The target was a GntR family transcriptional regulator from Jiangellaceae, possibly a single domain of the full protein. The site addressed by the binder, a nanobody, consisted mainly of strands and their adjoining loops. Everything said here about structures and binding outcomes was computed rather than measured.

Target sequence: MVEITTDDPRPPYVQIADDIRAQIDAGALKAGEKLPSGRELSTRYGVASMTVQRAMQLLRSEGRVVSWQGRGNFIADAGPEDSTDTAARIAWLEQAVRGLTERVDSLDARLGKADRG

Starting nanobody: QVQLQESGGGLVQAGGSLRLSCTASGRLPSNYIVGWFRQAPGKDREFVAAILLGAGVTDNAGSVKGRFTISRDNAKNTVYLQMNSLKPEDTAVYYCAAKPPGDSRIEEEYEYWGQGTQVTVSS

Backbone model:
Amino acid sequence: MVEITTDDPRPPYVQIADDIRAQIDAGALKAGEKLPSGRELSTRYGVASMTVQRAMQLLRSEGRVVSWQGRGNFIADAGPEDSTDTAARIAWLEQAVRGLTERVDSLDARLGKADRG
Amino acid sequence: QVQLQESGGGLVQAGGSLRLSCTASGRLPSNYIVGWFRQAPGKDREFVAAILLGAGVTDNAGSVKGRFTISRDNAKNTVYLQMNSLKPEDTAVYYCAAKPPGDSRIEEEYEYWGQGTQVTVSS
Repeated sequence: MVEITTDDPRPPYVQIADDIRAQIDAGALKAGEKLPSGRELSTRYGVASMTVQRAMQLLRSEGRVVSWQGRGNFIADAGPEDSTDTAARIAWLEQAVRGLTERVDSLDARLGKADRG
Repeated sequence: QVQLQESGGGLVQAGGSLRLSCTASGRLPSNYIVGWFRQAPGKDREFVAAILLGAGVTDNAGSVKGRFTISRDNAKNTVYLQMNSLKPEDTAVYYCAAKPPGDSRIEEEYEYWGQGTQVTVSS
């Protein structure tokens, strides 16, 4: 896991999400694998627990992470991650976009009351 | 809107095996949990097993741990319950159900239910 810094123009929760996403894309985190607890991630990244929660929320909204209450956060299935098959990658992206569109629609409906942090 | 249909039930001798299938009429969200419940005559419906569709992580009731395996094939919109080393006390109607994220064992949170399939284990 990379060190989170204030010299980076990205907010800390974005830096965390980008790091986890990079580990997924590189195959270091595989589908079905359990992420460390929010407390453990807070310690490892040197950030407040709310910052980790924001990062997890972002990853969940992107379809990269799925949560099971009382059991933790898990890396979601993705299409063949290392596949060179363009059709398979497009189908995977279309599913991800559909999930993100649903999230954006939900946030748009709640916009004036939500703290986007 | 999503309909669940169980199949694979039937009569089997003790010690035998059955595989139940639960097919959804449409794709469920990847963060949904699919669970199996069962209800024996004169008893309350009880949790058997569940799977988190998007990650394949499972939860099994203690009474079936080591004997039953839940799995899924997302391409077919199907969840399976492999039941091995069956005992007469496994006799029940088995229900497939699906819920949004949360505790897999809270029956009241399941939004979609199948009609059930009878499993009878004879001695």

Residues were numbered sequentially along each chain, not by an antibody scheme. At the start, binder Ile33 in CDR1, Ala50, Leu52, Val57 and Asp59 in CDR2, and Ser104 in CDR3 lay against target Trp68. Binder Asp59 and framework Arg72 formed salt bridges with target Arg71 and Asp77, respectively.

## Design 1: positions 50 and 107

Changing alanine 50 to valine and glutamate 107 to serine improved the modelled interface. Val50 kept the contact with target Trp68, offering a larger hydrophobic surface, while position 107 in CDR3 had no stable contact in either form. The binder shifted, bringing its Pro101 against that tryptophan and drawing its Asp59 and Ser104 away. Neither change could be credited alone, and both were carried forward.

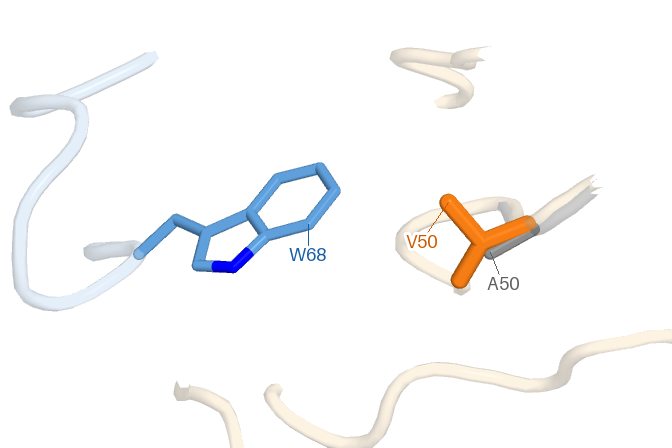
Alanine 50 to valine beside target Trp68, with the old side chain gray, the new one orange and the target blue. In every panel, a dashed line is a polar contact in that particular model; a bond that most other predictions lack is treated as absent in the text.

## Design 2: position 33

With isoleucine 33 changed to proline, the modelled interaction became much weaker than in the best design so far. Ile33 had rested on target Trp68, and the variant could not be placed reliably. Proline probably removed that hydrophobic support and may also have distorted the CDR1 backbone.

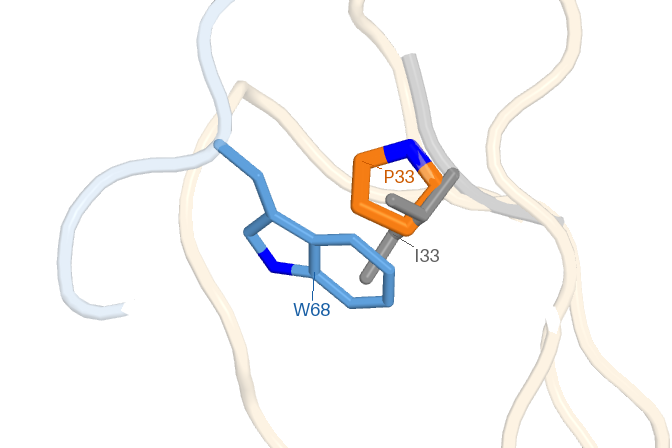
Isoleucine 33 to proline, shown with target Trp68.

## Design 3: position 59

The change of aspartate 59 to threonine made the modelled interface deteriorate sharply. The aspartate had formed a salt bridge with target Arg71, which a short, neutral side chain could not reproduce. This loss plausibly explained why no dependable binding arrangement emerged.

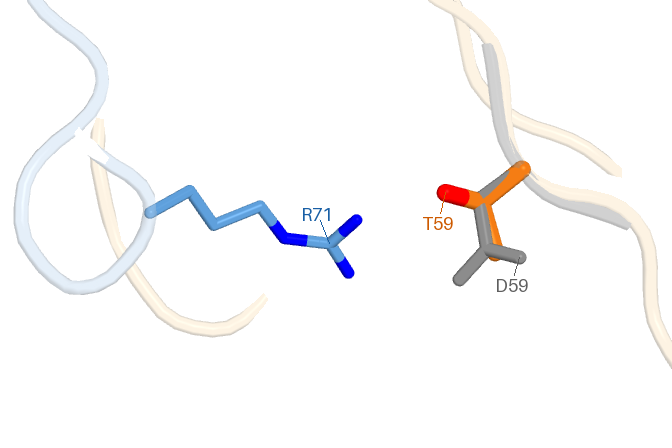
Aspartate 59 to threonine, shown with target Arg71.

## Design 4: positions 52, 55, 59 and 101

This design changed leucine 52 to tryptophan, alanine 55 to glutamate, aspartate 59 to glutamine and proline 101 to valine, and the modelled interaction became far weaker. Binder Leu52 had contacted target Val66 and Trp68, and binder Pro101 shared the latter. No convincing complex was predicted. Crowding in CDR2 and loss of the salt bridge were both possible causes.

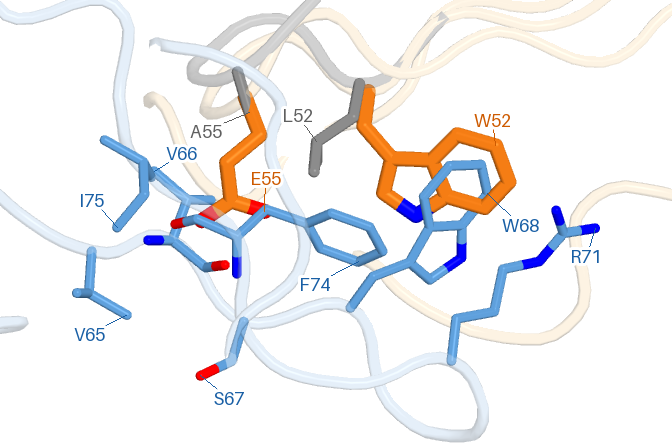
Alanine 55 to glutamate and leucine 52 to tryptophan, near target Val66, Trp68 and Phe74.

## Design 5: position 55

Changing only alanine 55 to tryptophan greatly weakened the modelled interaction. The alanine had grazed target Ala31, Gly32 and the stretch from Phe74 to Asp77. The variant had no well-defined placement, suggesting that those light contacts marked a confined space with no room for an indole ring.

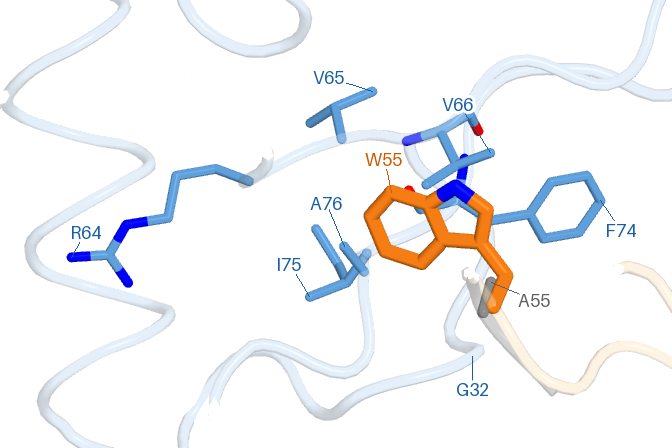
Alanine 55 to tryptophan among target Gly32, Val66, Phe74 and Ala76.

## Design 6: positions 30, 33, 54 and 57

Four changes, serine 30 to tyrosine, isoleucine 33 to leucine, glycine 54 to alanine and valine 57 to isoleucine, together weakened the modelled interaction. Where the serine had brushed target Val66, the tyrosine reached target Gly79, Pro80, Trp92 and Gln95. Binder Ala54 gained contact with target Val66, while binder Leu33 and Ile57 kept their predecessors' partners. However, the binder shifted and its Pro101 left target Trp68, which may have outweighed the gains. The set was not retained.

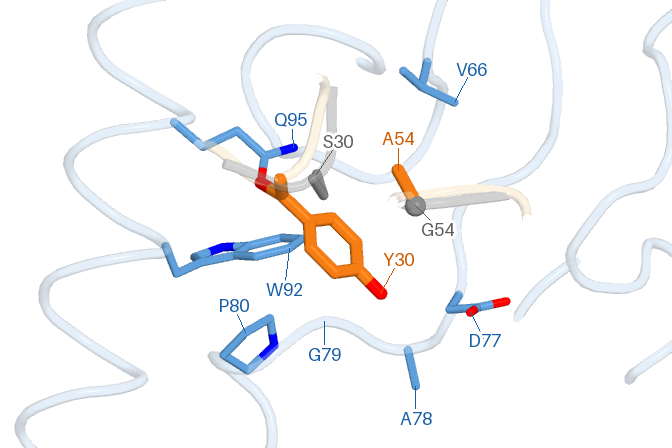
Serine 30 to tyrosine and glycine 54 to alanine, with target Val66, Asp77, Pro80, Trp92 and Gln95.

## Design 7: position 54

Made alone, the change of glycine 54 to alanine strengthened the modelled interaction. The backbone hydrogen bond with target Asp77 persisted, and the added methyl group met target Val66, apparently filling a small hydrophobic gap. Binder Asp59 also settled against its salt-bridge partner, target Arg71. This became the best design so far, implying that the setback in design 6 involved its other changes.

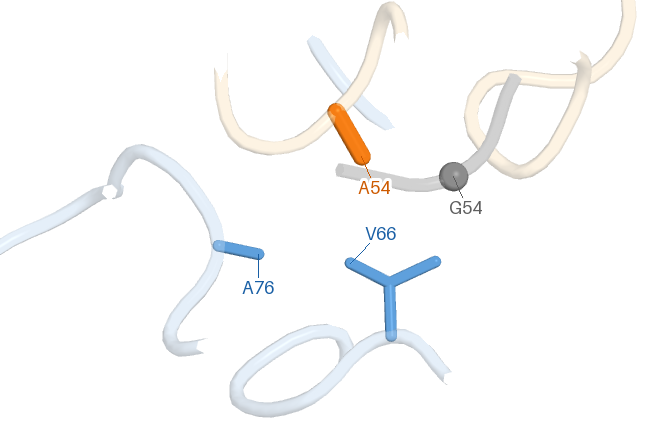
Glycine 54 to alanine beside target Val66 and Ala76.

## Design 8: positions 102 and 104

When glycine 102 was changed to methionine and serine 104 to proline, the modelled interface improved. Position 102 kept its backbone hydrogen bond to target Trp68. The proline lay against target Trp68 and Arg71, which the serine had only skimmed. In addition, binder Leu52 reached target Phe74, and binder Pro101 formed a backbone hydrogen bond with target Gln69. The proline ring may have added surface while stiffening CDR3, but the two changes were not tested separately. Both were kept.

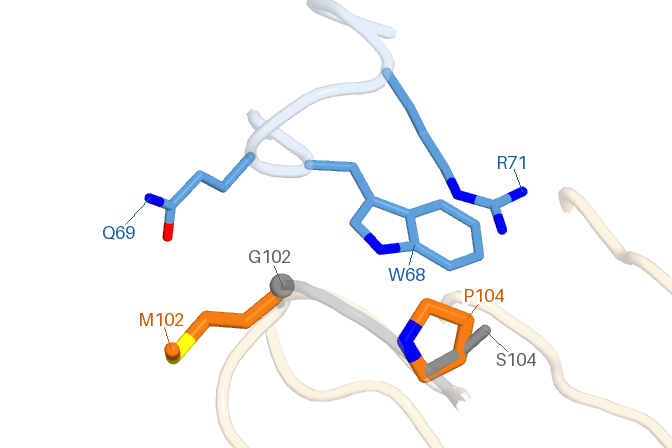
Glycine 102 to methionine and serine 104 to proline, with target Trp68, Gln69 and Arg71.

## Design 9: positions 55, 59, 101 and 104

Changing alanine 55 to isoleucine, aspartate 59 to tryptophan, proline 101 to lysine and proline 104 to arginine caused a severe deterioration of the modelled interface. Both prolines had contacted target Trp68, and the variant lacked a reliable orientation. Removing an acid and adding a base near target Arg71 was probably unfavorable, although added bulk could also have contributed.

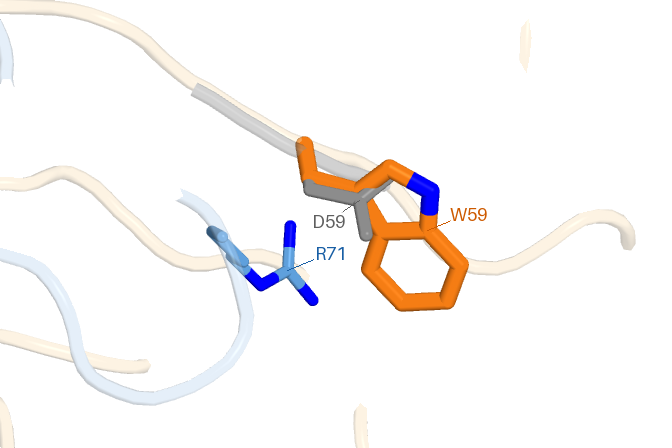
Aspartate 59 to tryptophan, shown with target Arg71.

## Design 10: position 30

The change of serine 30 to phenylalanine left the modelled interaction about as strong as before. The serine had no persistent partner, whereas the ring lay against target Gly63 and Ala76. These extra contacts brought no evident benefit, and the change was not adopted from this design.

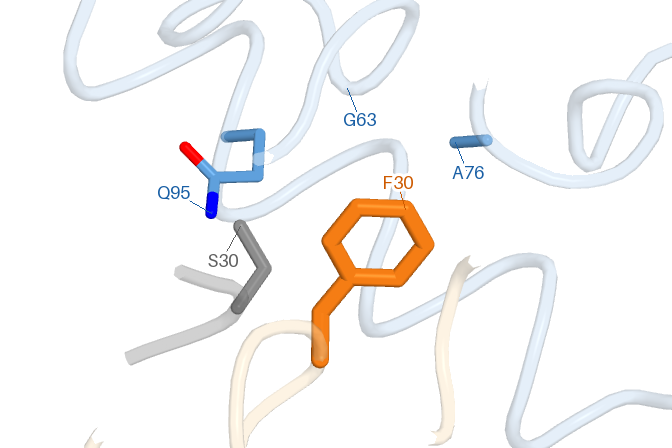
Serine 30 to phenylalanine near target Gly63, Ala76 and Gln95.

## Design 11: position 59

With aspartate 59 changed to tyrosine, the modelled interaction became far weaker. The aspartate had both touched target Arg71 and paired with its charge. Aromatic rings can stack on arginine, but no credible complex resulted here, suggesting that the position needed a compact acid.

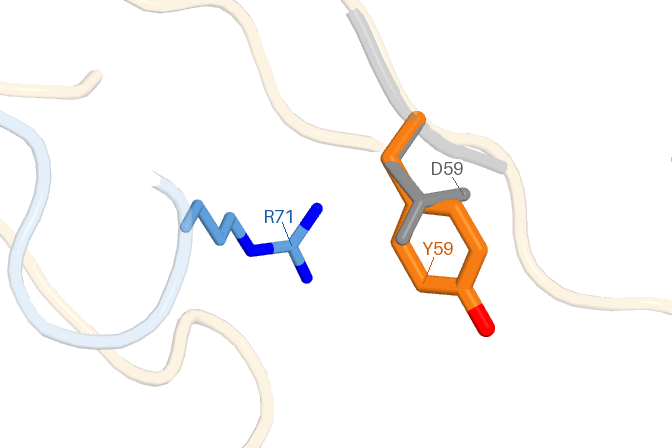
Aspartate 59 to tyrosine, shown with target Arg71.

## Design 12: position 106

Changing isoleucine 106 to alanine left the modelled interface essentially unchanged. Neither side chain made lasting contact with the target, consistent with a tolerant position in CDR3. Design 8 remained the best design so far.

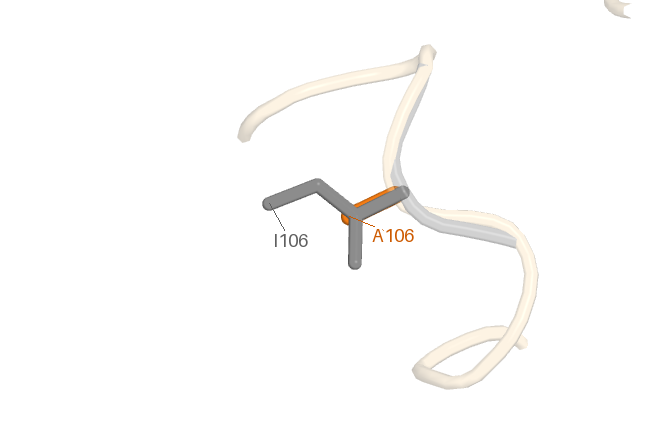
Isoleucine 106 to alanine, with no target residue near enough to be drawn.

## Design 13: position 52

After leucine 52 was changed to arginine, the modelled interface deteriorated greatly. The leucine had sat among target Val66, Trp68 and Phe74, and the variant could not be positioned with confidence. A long, charged side chain was probably too costly to bury in this hydrophobic patch.

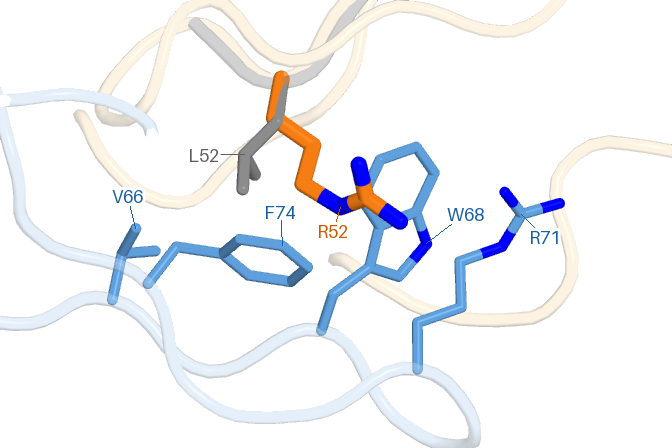
Leucine 52 to arginine among target Val66, Trp68, Arg71 and Phe74.

## Design 14: positions 31, 52, 55 and 59

Combining asparagine 31 to tryptophan, leucine 52 to tryptophan, alanine 55 to asparagine and aspartate 59 to glutamate made the modelled interaction much weaker. Binder Asn31 had only brushed target Val66, whereas binder Leu52 had occupied the hydrophobic patch. Although glutamate preserved the negative charge, no trustworthy arrangement was found. Every side chain grew, so crowding was plausible, but it could not be traced to one position.

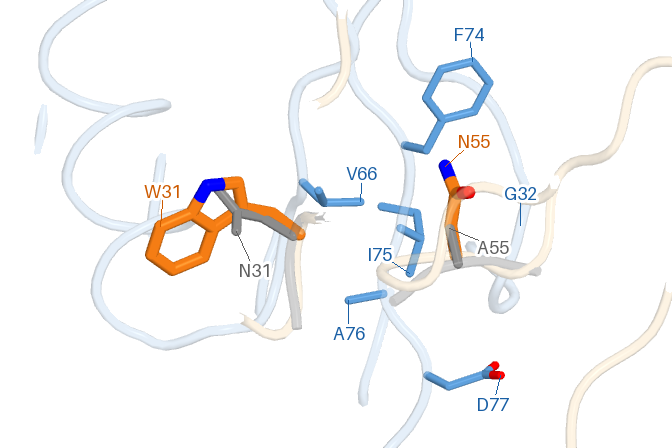
Asparagine 31 to tryptophan and alanine 55 to asparagine, with target Gly32, Val66, Phe74 and Asp77.

## Design 15: positions 55 and 59

The pair alanine 55 to tyrosine and aspartate 59 to serine led to a steep deterioration of the modelled interface. It put a ring in the narrow space by target Gly32 and Phe74 and removed the charge facing target Arg71. The binder's placement became uncertain, and the earlier single changes suggested that either might have sufficed.

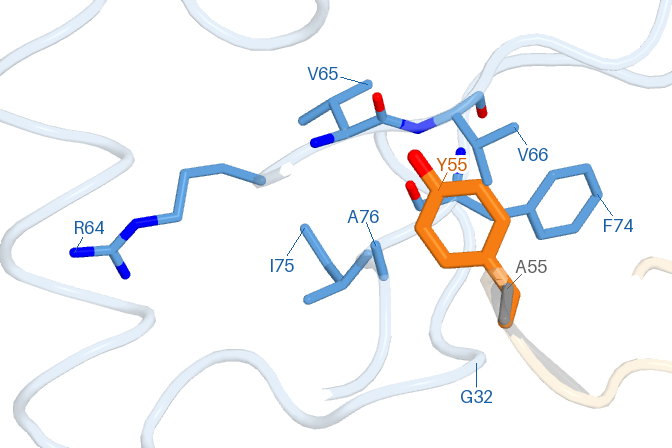
Alanine 55 to tyrosine among target Gly32, Val66, Phe74 and Ala76.

## Design 16: positions 33 and 59

Changing isoleucine 33 to methionine and aspartate 59 to alanine greatly weakened the modelled interaction. Both new side chains contacted target Trp68, but the salt bridge was gone. Binder Pro104 also lost target Arg71, and binder Leu52 lost target Phe74. The missing acid was the likelier cause, although a role for the methionine could not be excluded.

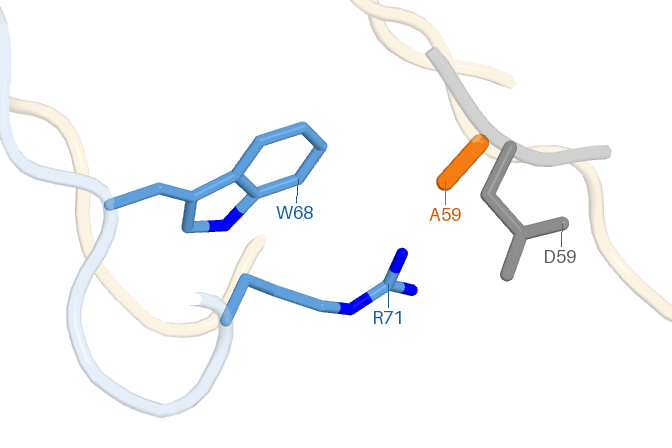
Aspartate 59 to alanine beside target Trp68 and Arg71.

## Design 17: positions 50, 52, 57 and 59

This design changed valine 50 to serine, leucine 52 to alanine, valine 57 to threonine and aspartate 59 to lysine, and the modelled interface deteriorated severely. The three hydrophobic residues had all touched target Trp68. Smaller or more polar replacements presumably covered it poorly, while lysine may have repelled target Arg71. The prediction gave no reliable binding mode.

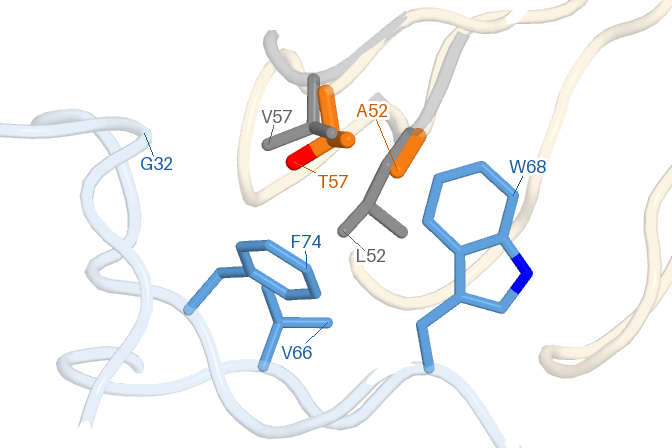
Leucine 52 to alanine and valine 57 to threonine, with target Gly32, Val66, Trp68 and Phe74.

## Design 18: positions 30, 99, 105 and 106

Together, serine 30 to phenylalanine, lysine 99 to glycine, arginine 105 to lysine and isoleucine 106 to alanine strengthened the modelled interaction. Binder Phe30 again met target Gly63 and Ala76, while the three CDR3 positions had no stable target contact before or after. The changes at 30 and 106 had each made little difference alone, pointing to the other two or to a combined effect. The contacts did not explain the gain. All four changes were kept.

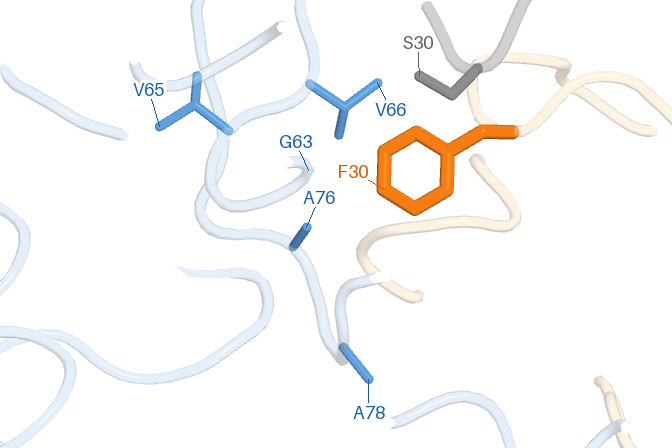
Serine 30 to phenylalanine near target Gly63, Val66 and Ala76.

## The resulting interface

Design 18 was the best overall, accumulating the changes from designs 1, 7, 8 and 18. Its interface was predicted with confidence, and its modelled interaction was far stronger than that of the starting nanobody.

Final nanobody: QVQLQESGGGLVQAGGSLRLSCTASGRLPFNYIVGWFRQAPGKDREFVAVILLAAGVTDNAGSVKGRFTISRDNAKNTVYLQMNSLKPEDTAVYYCAAGPPMDPKASEEYEYWGQGTQVTVSS

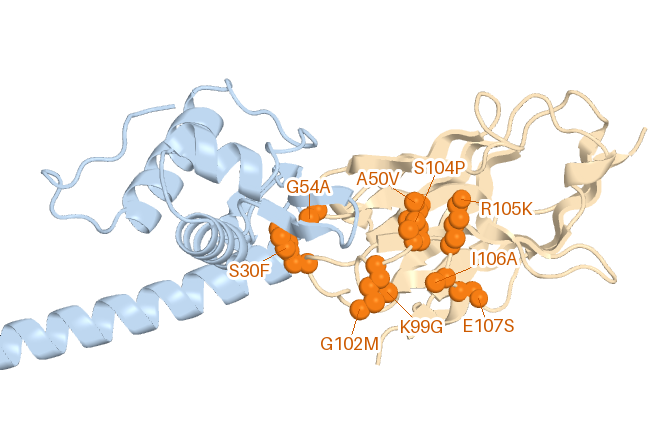
The whole final complex, with the target pale blue, the binder pale orange and side chains that differ from the start as orange spheres.

The predictions favored a binder that enclosed target Trp68 with aliphatic side chains, namely Ile33, Val50, Leu52 and Val57, together with Pro101 and Pro104. Binder Leu52 extended this cover to target Val66 and Phe74. They also favored aspartate at binder position 59 opposite target Arg71, and small residues at 54 and 55, where alanines made backbone hydrogen bonds with target Asp77 and Gly32. Backbone bonds from CDR3 to target Trp68 and Gln69 supplemented this core, as did salt bridges from binder Arg27 and Arg72 to target Asp85 and Asp77, although neither arginine was varied.

The predictions disfavored replacing the aspartate at binder position 59, or introducing bulk at 55, arginine at 52 or proline at 33. Extra contacts at position 30 were not enough alone. On the whole, they favored modest additions of hydrophobic surface near target Trp68 and Val66 that left the salt bridge to target Arg71 intact.